# A nanobody against a MoaD/ThiS family protein

A phenylalanine on a loop of the target, a MoaD/ThiS family protein, marked the site addressed by this nanobody. Around it lay aliphatic side chains, accessible backbone groups and several charged residues. All structures and changes in binding described here were computed, not measured.

Target sequence: MLVRVLLFAACRRAVENKDSIVVEVPAELDNDGREYCTVETLRKRLPEVLQKLAAHSAVAVNLEYAEAWQRVYSQDEVALIPPVSGG

Starting nanobody: DVQLQASGGGSVQAGGSLRLSCVASQNIDDFYIMGWYRQVPGSQRERVALIYAYSGNYAGSVEGRFTISRDNAKNSIYLQMNNLKPEDSAVYYCRAFGGGSYWGQGTQVTVSS

Residues are numbered sequentially along each chain, without an antibody numbering scheme. The phenylalanine, target F8, met the binder's CDR2 loop. CDR1 reached target L63, I81 and V84, CDR3 lay along target N62 to Y65, and the binder's framework residue R47 formed a salt bridge with target E77. Each candidate was made from, and compared with, the best design so far, called the baseline.

## 1. F31L and L50M

Binder F31 in CDR1 had rested on target V84, and L50 in CDR2 on target F8 and L63. The two swaps together were predicted to be harmful and were dropped. The candidate had no reliable modelled pose, so the loss could not be traced to either the missing ring or the more flexible methionine.

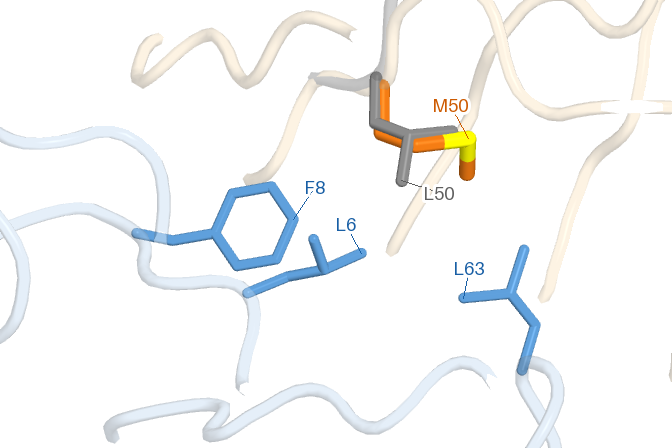
L50M near target L6, F8 and L63, with the old side chain gray, the new one orange and target residues blue. Throughout, dashed lines are the polar contacts of just the one model drawn; the text counts only contacts that most of the models share.

## 2. N57S and F97I

In CDR2, N57 had hydrogen-bonded to the backbone of target L7 and D19 while touching F8 and D19. In CDR3, F97 had covered target L63, E64 and Y65. With both shortened, the candidate was expected to be a weaker binder, and the baseline stood. Its placement was uncertain. Serine may have been too short to reach asparagine's partners, though neither swap was isolated.

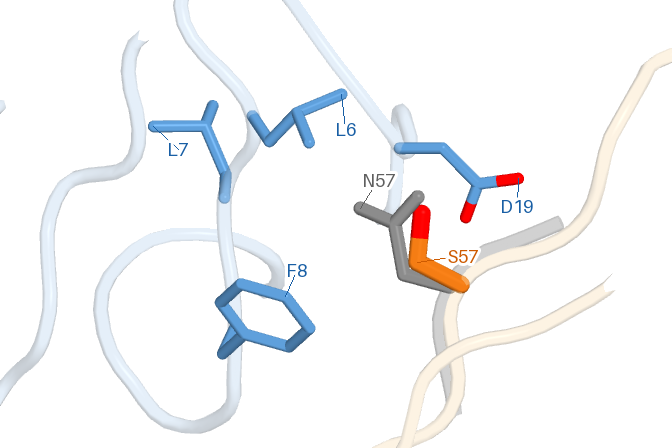
N57S beside target L6, L7, F8 and D19.

## 3. D30S and L50F

These swaps removed a CDR1 carboxylate that had lain against target V84 and put a ring where binder L50 had met target F8 and L63. The candidate was predicted to bind more weakly and was set aside. No dependable complex emerged to show which swap mattered.

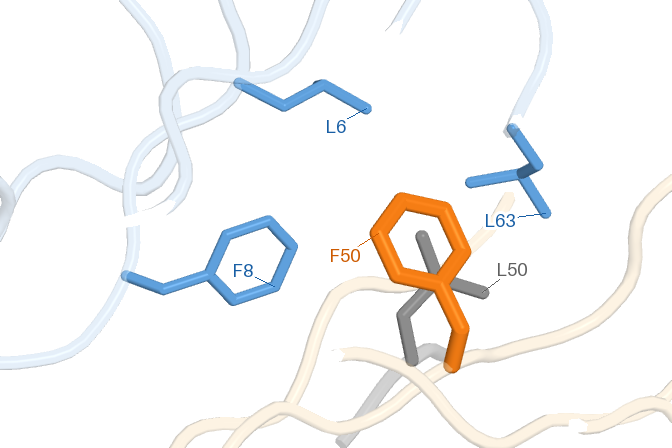
L50F with target L6, F8 and L63.

## 4. L50F

Here phenylalanine replaced the binder's leucine against target F8 and L63 with no accompanying swap. It was predicted to be harmful, so leucine stayed. The pose was again unresolved, but L50F evidently needed no help from D30S to lower predicted binding. A rigid ring may have fitted poorly in a space that suited leucine, although both are hydrophobic.

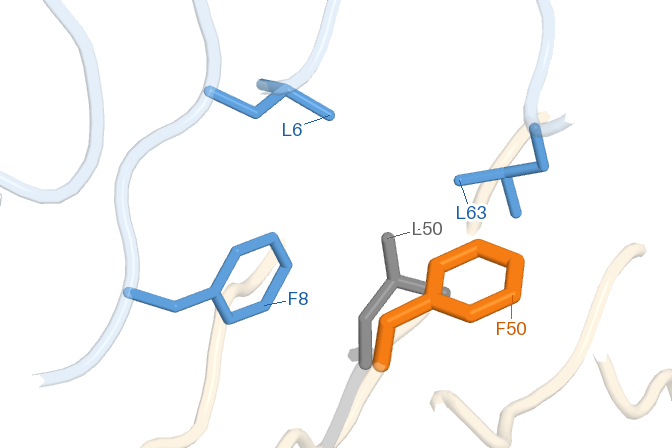
The single swap L50F among target L6, F8 and L63.

## 5. S101Y

Binder S101 in CDR3 had only grazed target L63 and E64. Tyrosine there was expected to make a weaker binder and was not kept. The candidate could not be placed with confidence, leaving crowding by the large ring as a plausible but unconfirmed cause.

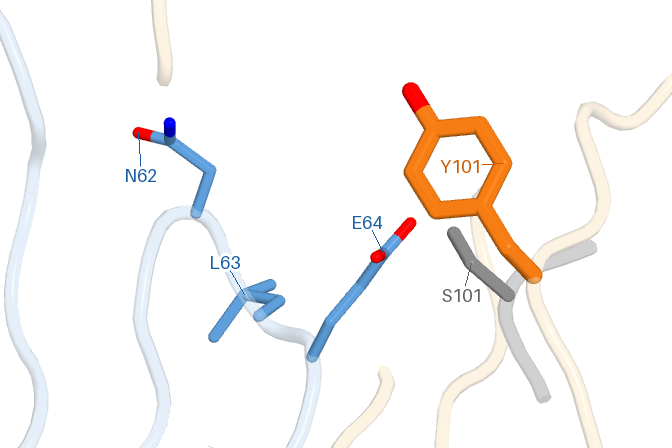
S101Y laid onto the earlier design's pose, near target N62, L63 and E64.

## 6. A53E and F97L

A53 in CDR2 had made no consistent contact, whereas F97 in CDR3 had spanned target L63, E64 and Y65. This candidate was predicted to bind much more tightly, and both swaps entered the baseline.

The new E53 reached target V84, and L97 retained target L63 and Y65. Hydrogen bonds also appeared from the binder's Y58 backbone to target D19 and from binder S101 to target E64. The longer glutamate may have extended the interface while the smaller leucine let CDR3 settle, but their contributions could not be separated.

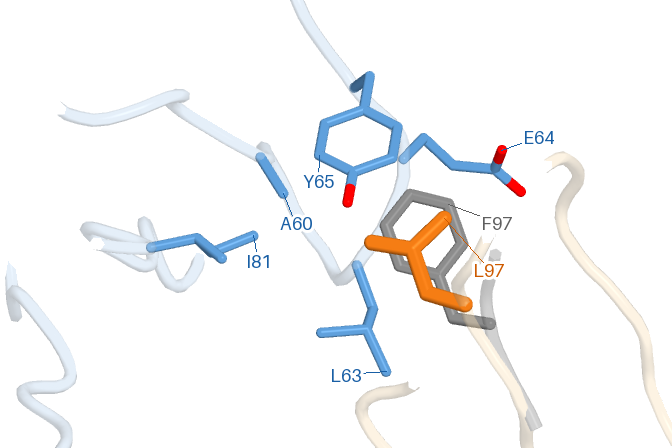
F97L facing target A60, L63, E64, Y65 and I81.

## 7. D30P and G98R

In the new baseline, D30 in CDR1 only brushed target V84, as G98 in CDR3 did target Y65. Replacing both was predicted to be very harmful, and neither swap was retained.

The new residues remained just as peripheral. Binder Y37 gained contact with target L63, while binder R95 lost its hydrogen bond to that residue's backbone. Introducing proline and removing glycine both restrict a backbone, so altered loop shape was a possible cause.

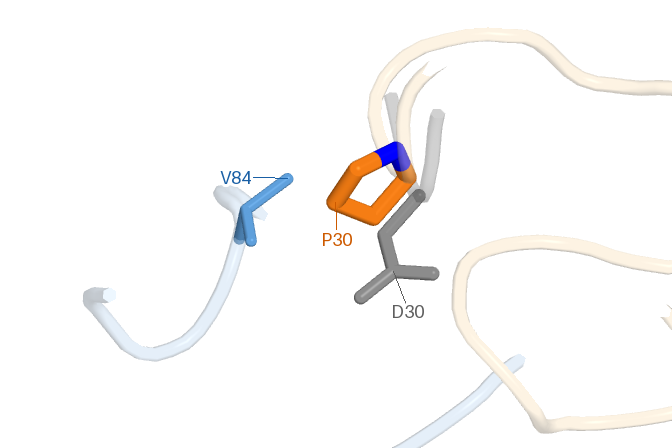
D30P next to target V84.

## 8. S55E

Serine 55 of CDR2 had hydrogen-bonded to the backbone of target A9. With glutamate in its place, the nanobody was expected to be a stronger binder and became the baseline.

E55 preserved that bond, lay against target R12 and formed salt bridges with target R12 and R13. Its reach and negative charge probably suited these helical arginines. Nearby packing shifted too: binder Y32 gained target I81 and V84, and binder I33 gained target F8, while binder F31 left target V84 and binder Y52 left target I81.

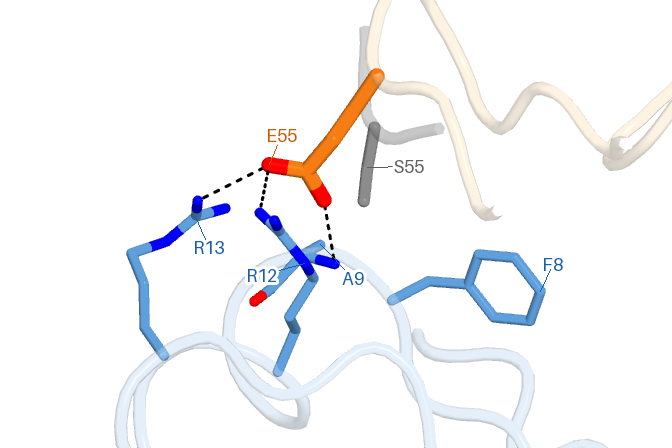
S55E alongside target F8, A9, R12 and R13.

## 9. I33K and Y52W

I33 in CDR1 had sat among target F8, L63 and I81. Y52 in CDR2 had touched target F8, A9 and P82 and hydrogen-bonded to the backbone of P82 and P83. The double swap was predicted to bind far more weakly and was discarded. No trustworthy pose was found. Burying lysine's charge among hydrophobic groups could have been costly, as could tryptophan's bulk.

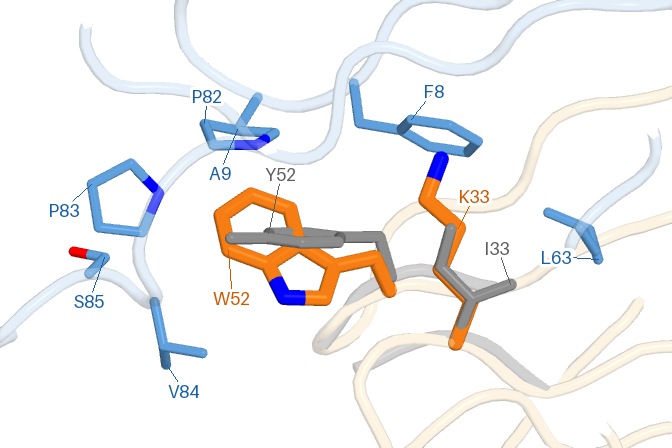
Y52W and I33K laid onto the earlier design's pose, near target F8, A9, L63 and P82 to S85.

## 10. Y52F

This swap removed only the hydroxyl of binder Y52, the residue bonded to the backbone of target P82 and P83. It was predicted to be harmless but brought no clear gain, so the baseline kept tyrosine.

Both hydrogen bonds disappeared, yet the ring stayed on target F8, A9 and P82. Binder Y32 traded target I81 for Y65. Ring packing apparently supplied most of this position's value, perhaps because a hydroxyl must give up bonds to water to make them at an interface.

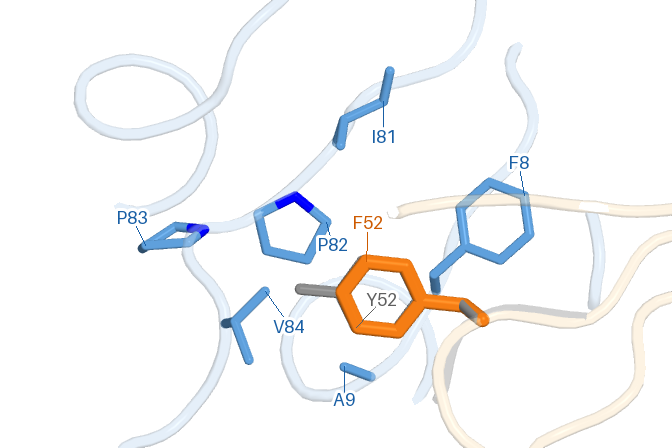
Y52F against target F8, A9 and I81 to V84.

## 11. L50I and E55L

Within CDR2, L50 had contacted target F8 and L63, and E55 had engaged target A9, R12 and R13. The resulting candidate was expected to be a much weaker binder and went no further. Its binding geometry was unresolved. Leucine could not have formed the salt bridges, and isoleucine's branch near the backbone may have added a packing defect.

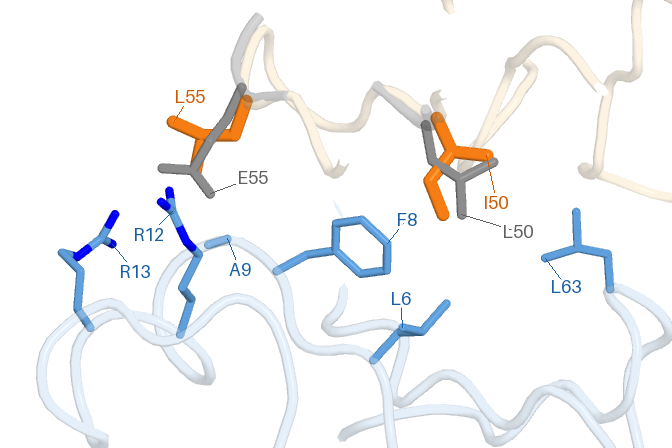
E55L and L50I with target L6, F8, A9, R12, R13 and L63.

## 12. I33L

Binder I33, nestled against target F8, L63 and I81, was exchanged for its isomer. The swap was predicted to be strongly harmful, and the baseline was unchanged. Leucine touched the same target residues, so the contacts did not explain the result. Its different branching may have fitted poorly with the surrounding side chains of this baseline.

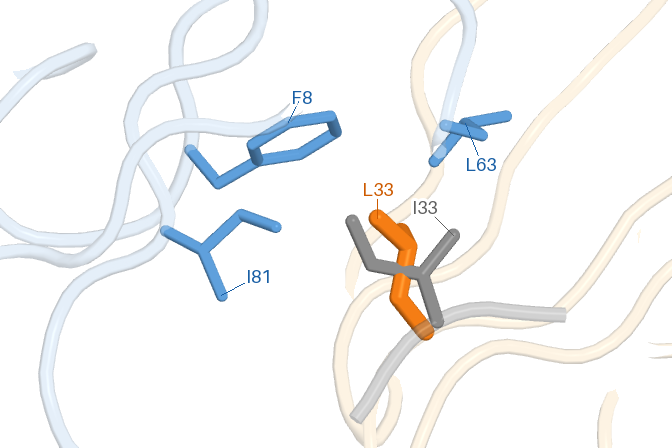
I33L amid target F8, L63 and I81.

## 13. N57Y

Tyrosine replaced the CDR2 asparagine that had bonded to the backbone of target L7 and D19. This candidate was predicted to bind much more weakly, and asparagine was retained.

Y57 lay on target F8, R12 and D19 and bonded to the A9 backbone instead. Binder I33 lost target I81, and binder Y52 lost its bond to target P83. The new contacts seemingly could not replace a compact amide, which can both donate and accept backbone hydrogen bonds.

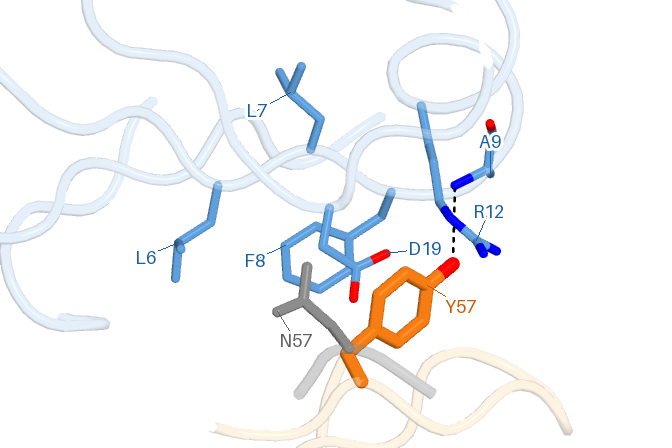
N57Y near target L6 to A9, R12 and D19.

## 14. E53A and L97W

E53 in CDR2 had touched target V84 and bonded to the S85 backbone, while L97 in CDR3 had rested on target L63 and Y65. The pair of swaps was predicted to be very harmful and was abandoned.

Alanine made no lasting contact. Tryptophan spread over target L63, E64, Y65 and I81 and bonded to the L63 backbone, but binder R95 lost its own bond there, as did binder Y52 at target P83. Either the lost glutamate or displacement by the large ring might have outweighed the added packing.

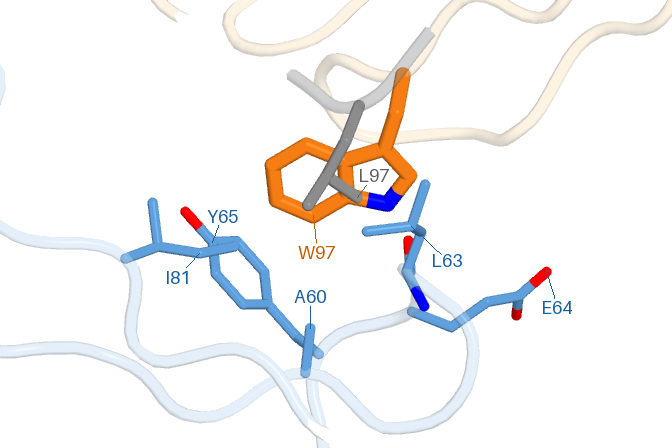
L97W over target A60, L63, E64, Y65 and I81.

## 15. Y52F and Y58V

Two CDR2 tyrosines changed: Y52 had bonded to target P82 and P83, and Y58 had used its backbone to bond to target D19. A far weaker binder was expected, and both tyrosines stayed.

F52 kept its ring contacts, but V58 lost target D19, and neighbouring N57 lost target F8 and its bonds to target L7 and D19. Since Y52F alone had been neutral, Y58V or the combination was the likely cause. Even a backbone contact can depend on the side chain that helps position it.

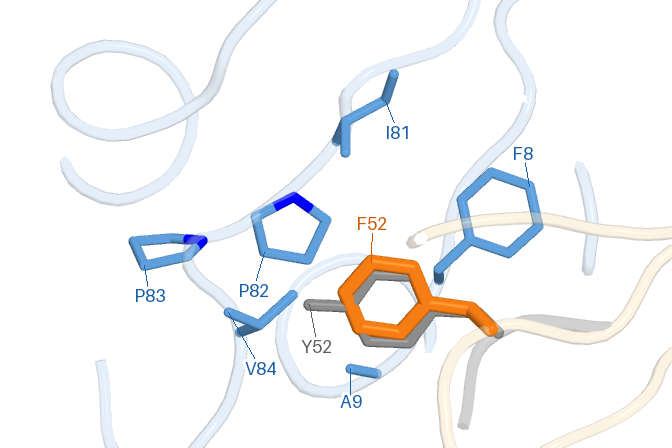
Y52F shown with target F8, A9 and I81 to V84.

## 16. N57M

A flexible, nonpolar side chain replaced the binder's amide at target L7, F8 and D19. The candidate was predicted to bind more weakly and was not adopted.

M57 touched target L6, F8 and D19 without hydrogen-bonding. The binder's G56 backbone gained a bond to target R12, but binder Y52 and Y58 lost theirs to target P83 and D19, respectively. As with tyrosine, extra packing appeared a poor substitute for asparagine's polar geometry.

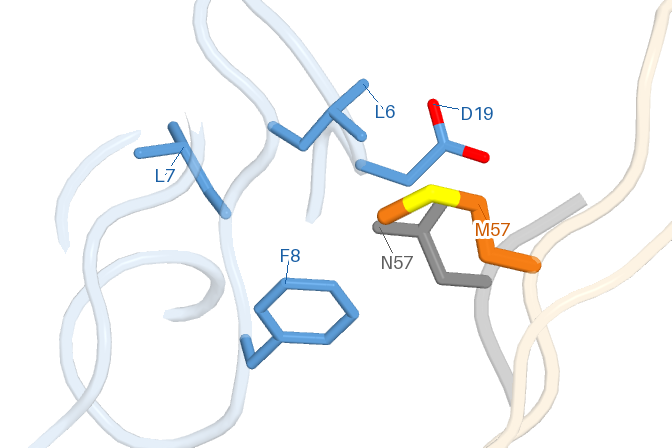
N57M beside target L6, L7, F8 and D19.

## 17. Y32V and I33L

In CDR1, Y32 had leaned on target I81 and V84, and I33 on target F8, L63 and I81. Together the swaps were predicted to be helpful, and both were carried forward.

V32 kept target I81, L33 kept isoleucine's partners, and binder Y52 gained target V84. Binder Y37 lost contact with target L63, and hydrogen bonds from binder R95 and G98 to target L63 and Y65 also went. Because I33L alone had been strongly unfavorable, a smaller neighbour may have made room for leucine. Alternatively, Y32V, never tried alone, may have outweighed its cost.

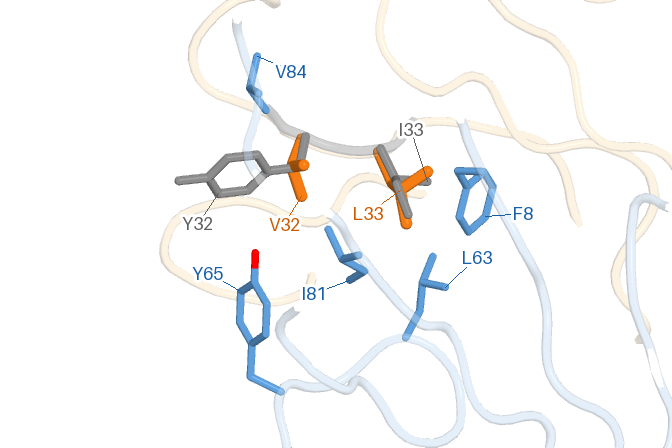
I33L and Y32V facing target F8, L63, Y65, I81 and V84.

## 18. L50M and S101G

L50 in CDR2 had remained against target F8 and L63, and S101 in CDR3 now bonded to the target L63 backbone. With both swapped, the candidate was expected to be a weaker binder, and the baseline held.

Methionine kept leucine's partners, whereas glycine lost the bond and only skimmed target E64. Binder V32 and L33 both left target I81, although V32 gained target V84 and binder Y37 gained target L63 and E77. Added flexibility at either swapped position may have loosened the fit.

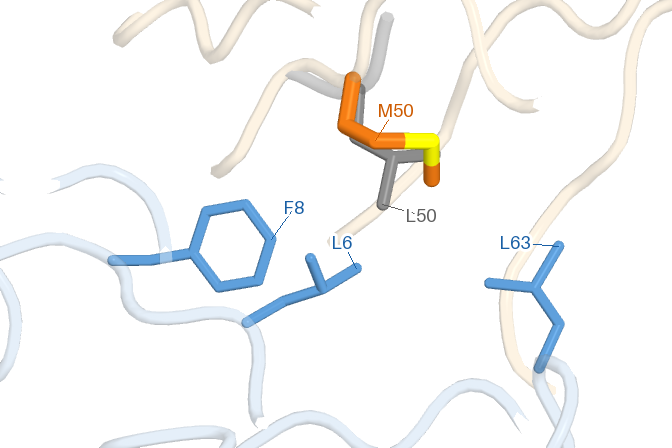
L50M among target L6, F8 and L63.

## What the target wanted from a binder

The best design overall was candidate 17, carrying Y32V, I33L, A53E, S55E and F97L. It was predicted to bind far more tightly than the starting nanobody, with a confidently modelled interface.

Final sequence: DVQLQASGGGSVQAGGSLRLSCVASQNIDDFVLMGWYRQVPGSQRERVALIYEYEGNYAGSVEGRFTISRDNAKNSIYLQMNNLKPEDSAVYYCRALGGGSYWGQGTQVTVSS

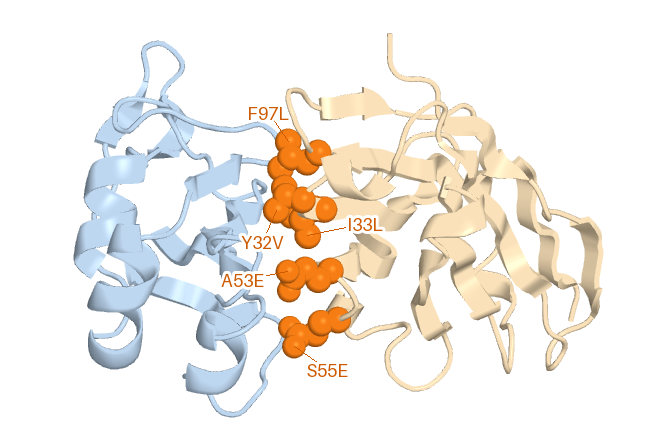
The whole final complex, with the target pale blue, the binder pale orange and side chains that differ from the start as orange spheres.

The predictions favored moderately sized aliphatic side chains over target F8, L63, Y65 and I81: leucine at binder positions 50 and 97, and V32 with L33 as a pair. Binder position 52 suited a six-membered aromatic ring against target F8 and P82, with the hydroxyl optional.

Around this core they favored well-placed polar groups. Binder N57, with Y58 beside it, held the backbone of target L7 and D19. Binder E55 answered the target's arginines, retaining the R13 salt bridge in the final design, and binder E53 reached target V84 and S85. Binder R47 and R95 paired with target E77 and E64, and the small S101 bonded to the target L63 backbone.

The predictions disfavored the aromatic swaps at binder positions 50, 57 and 101, methionine at 57, and I33L while Y32 remained. Lysine at 33, tryptophan at 52 or 97, removal of either new glutamate, valine at 58 and the loop-restricting swaps at 30 and 98 also warranted caution, although each was tried only alongside another swap.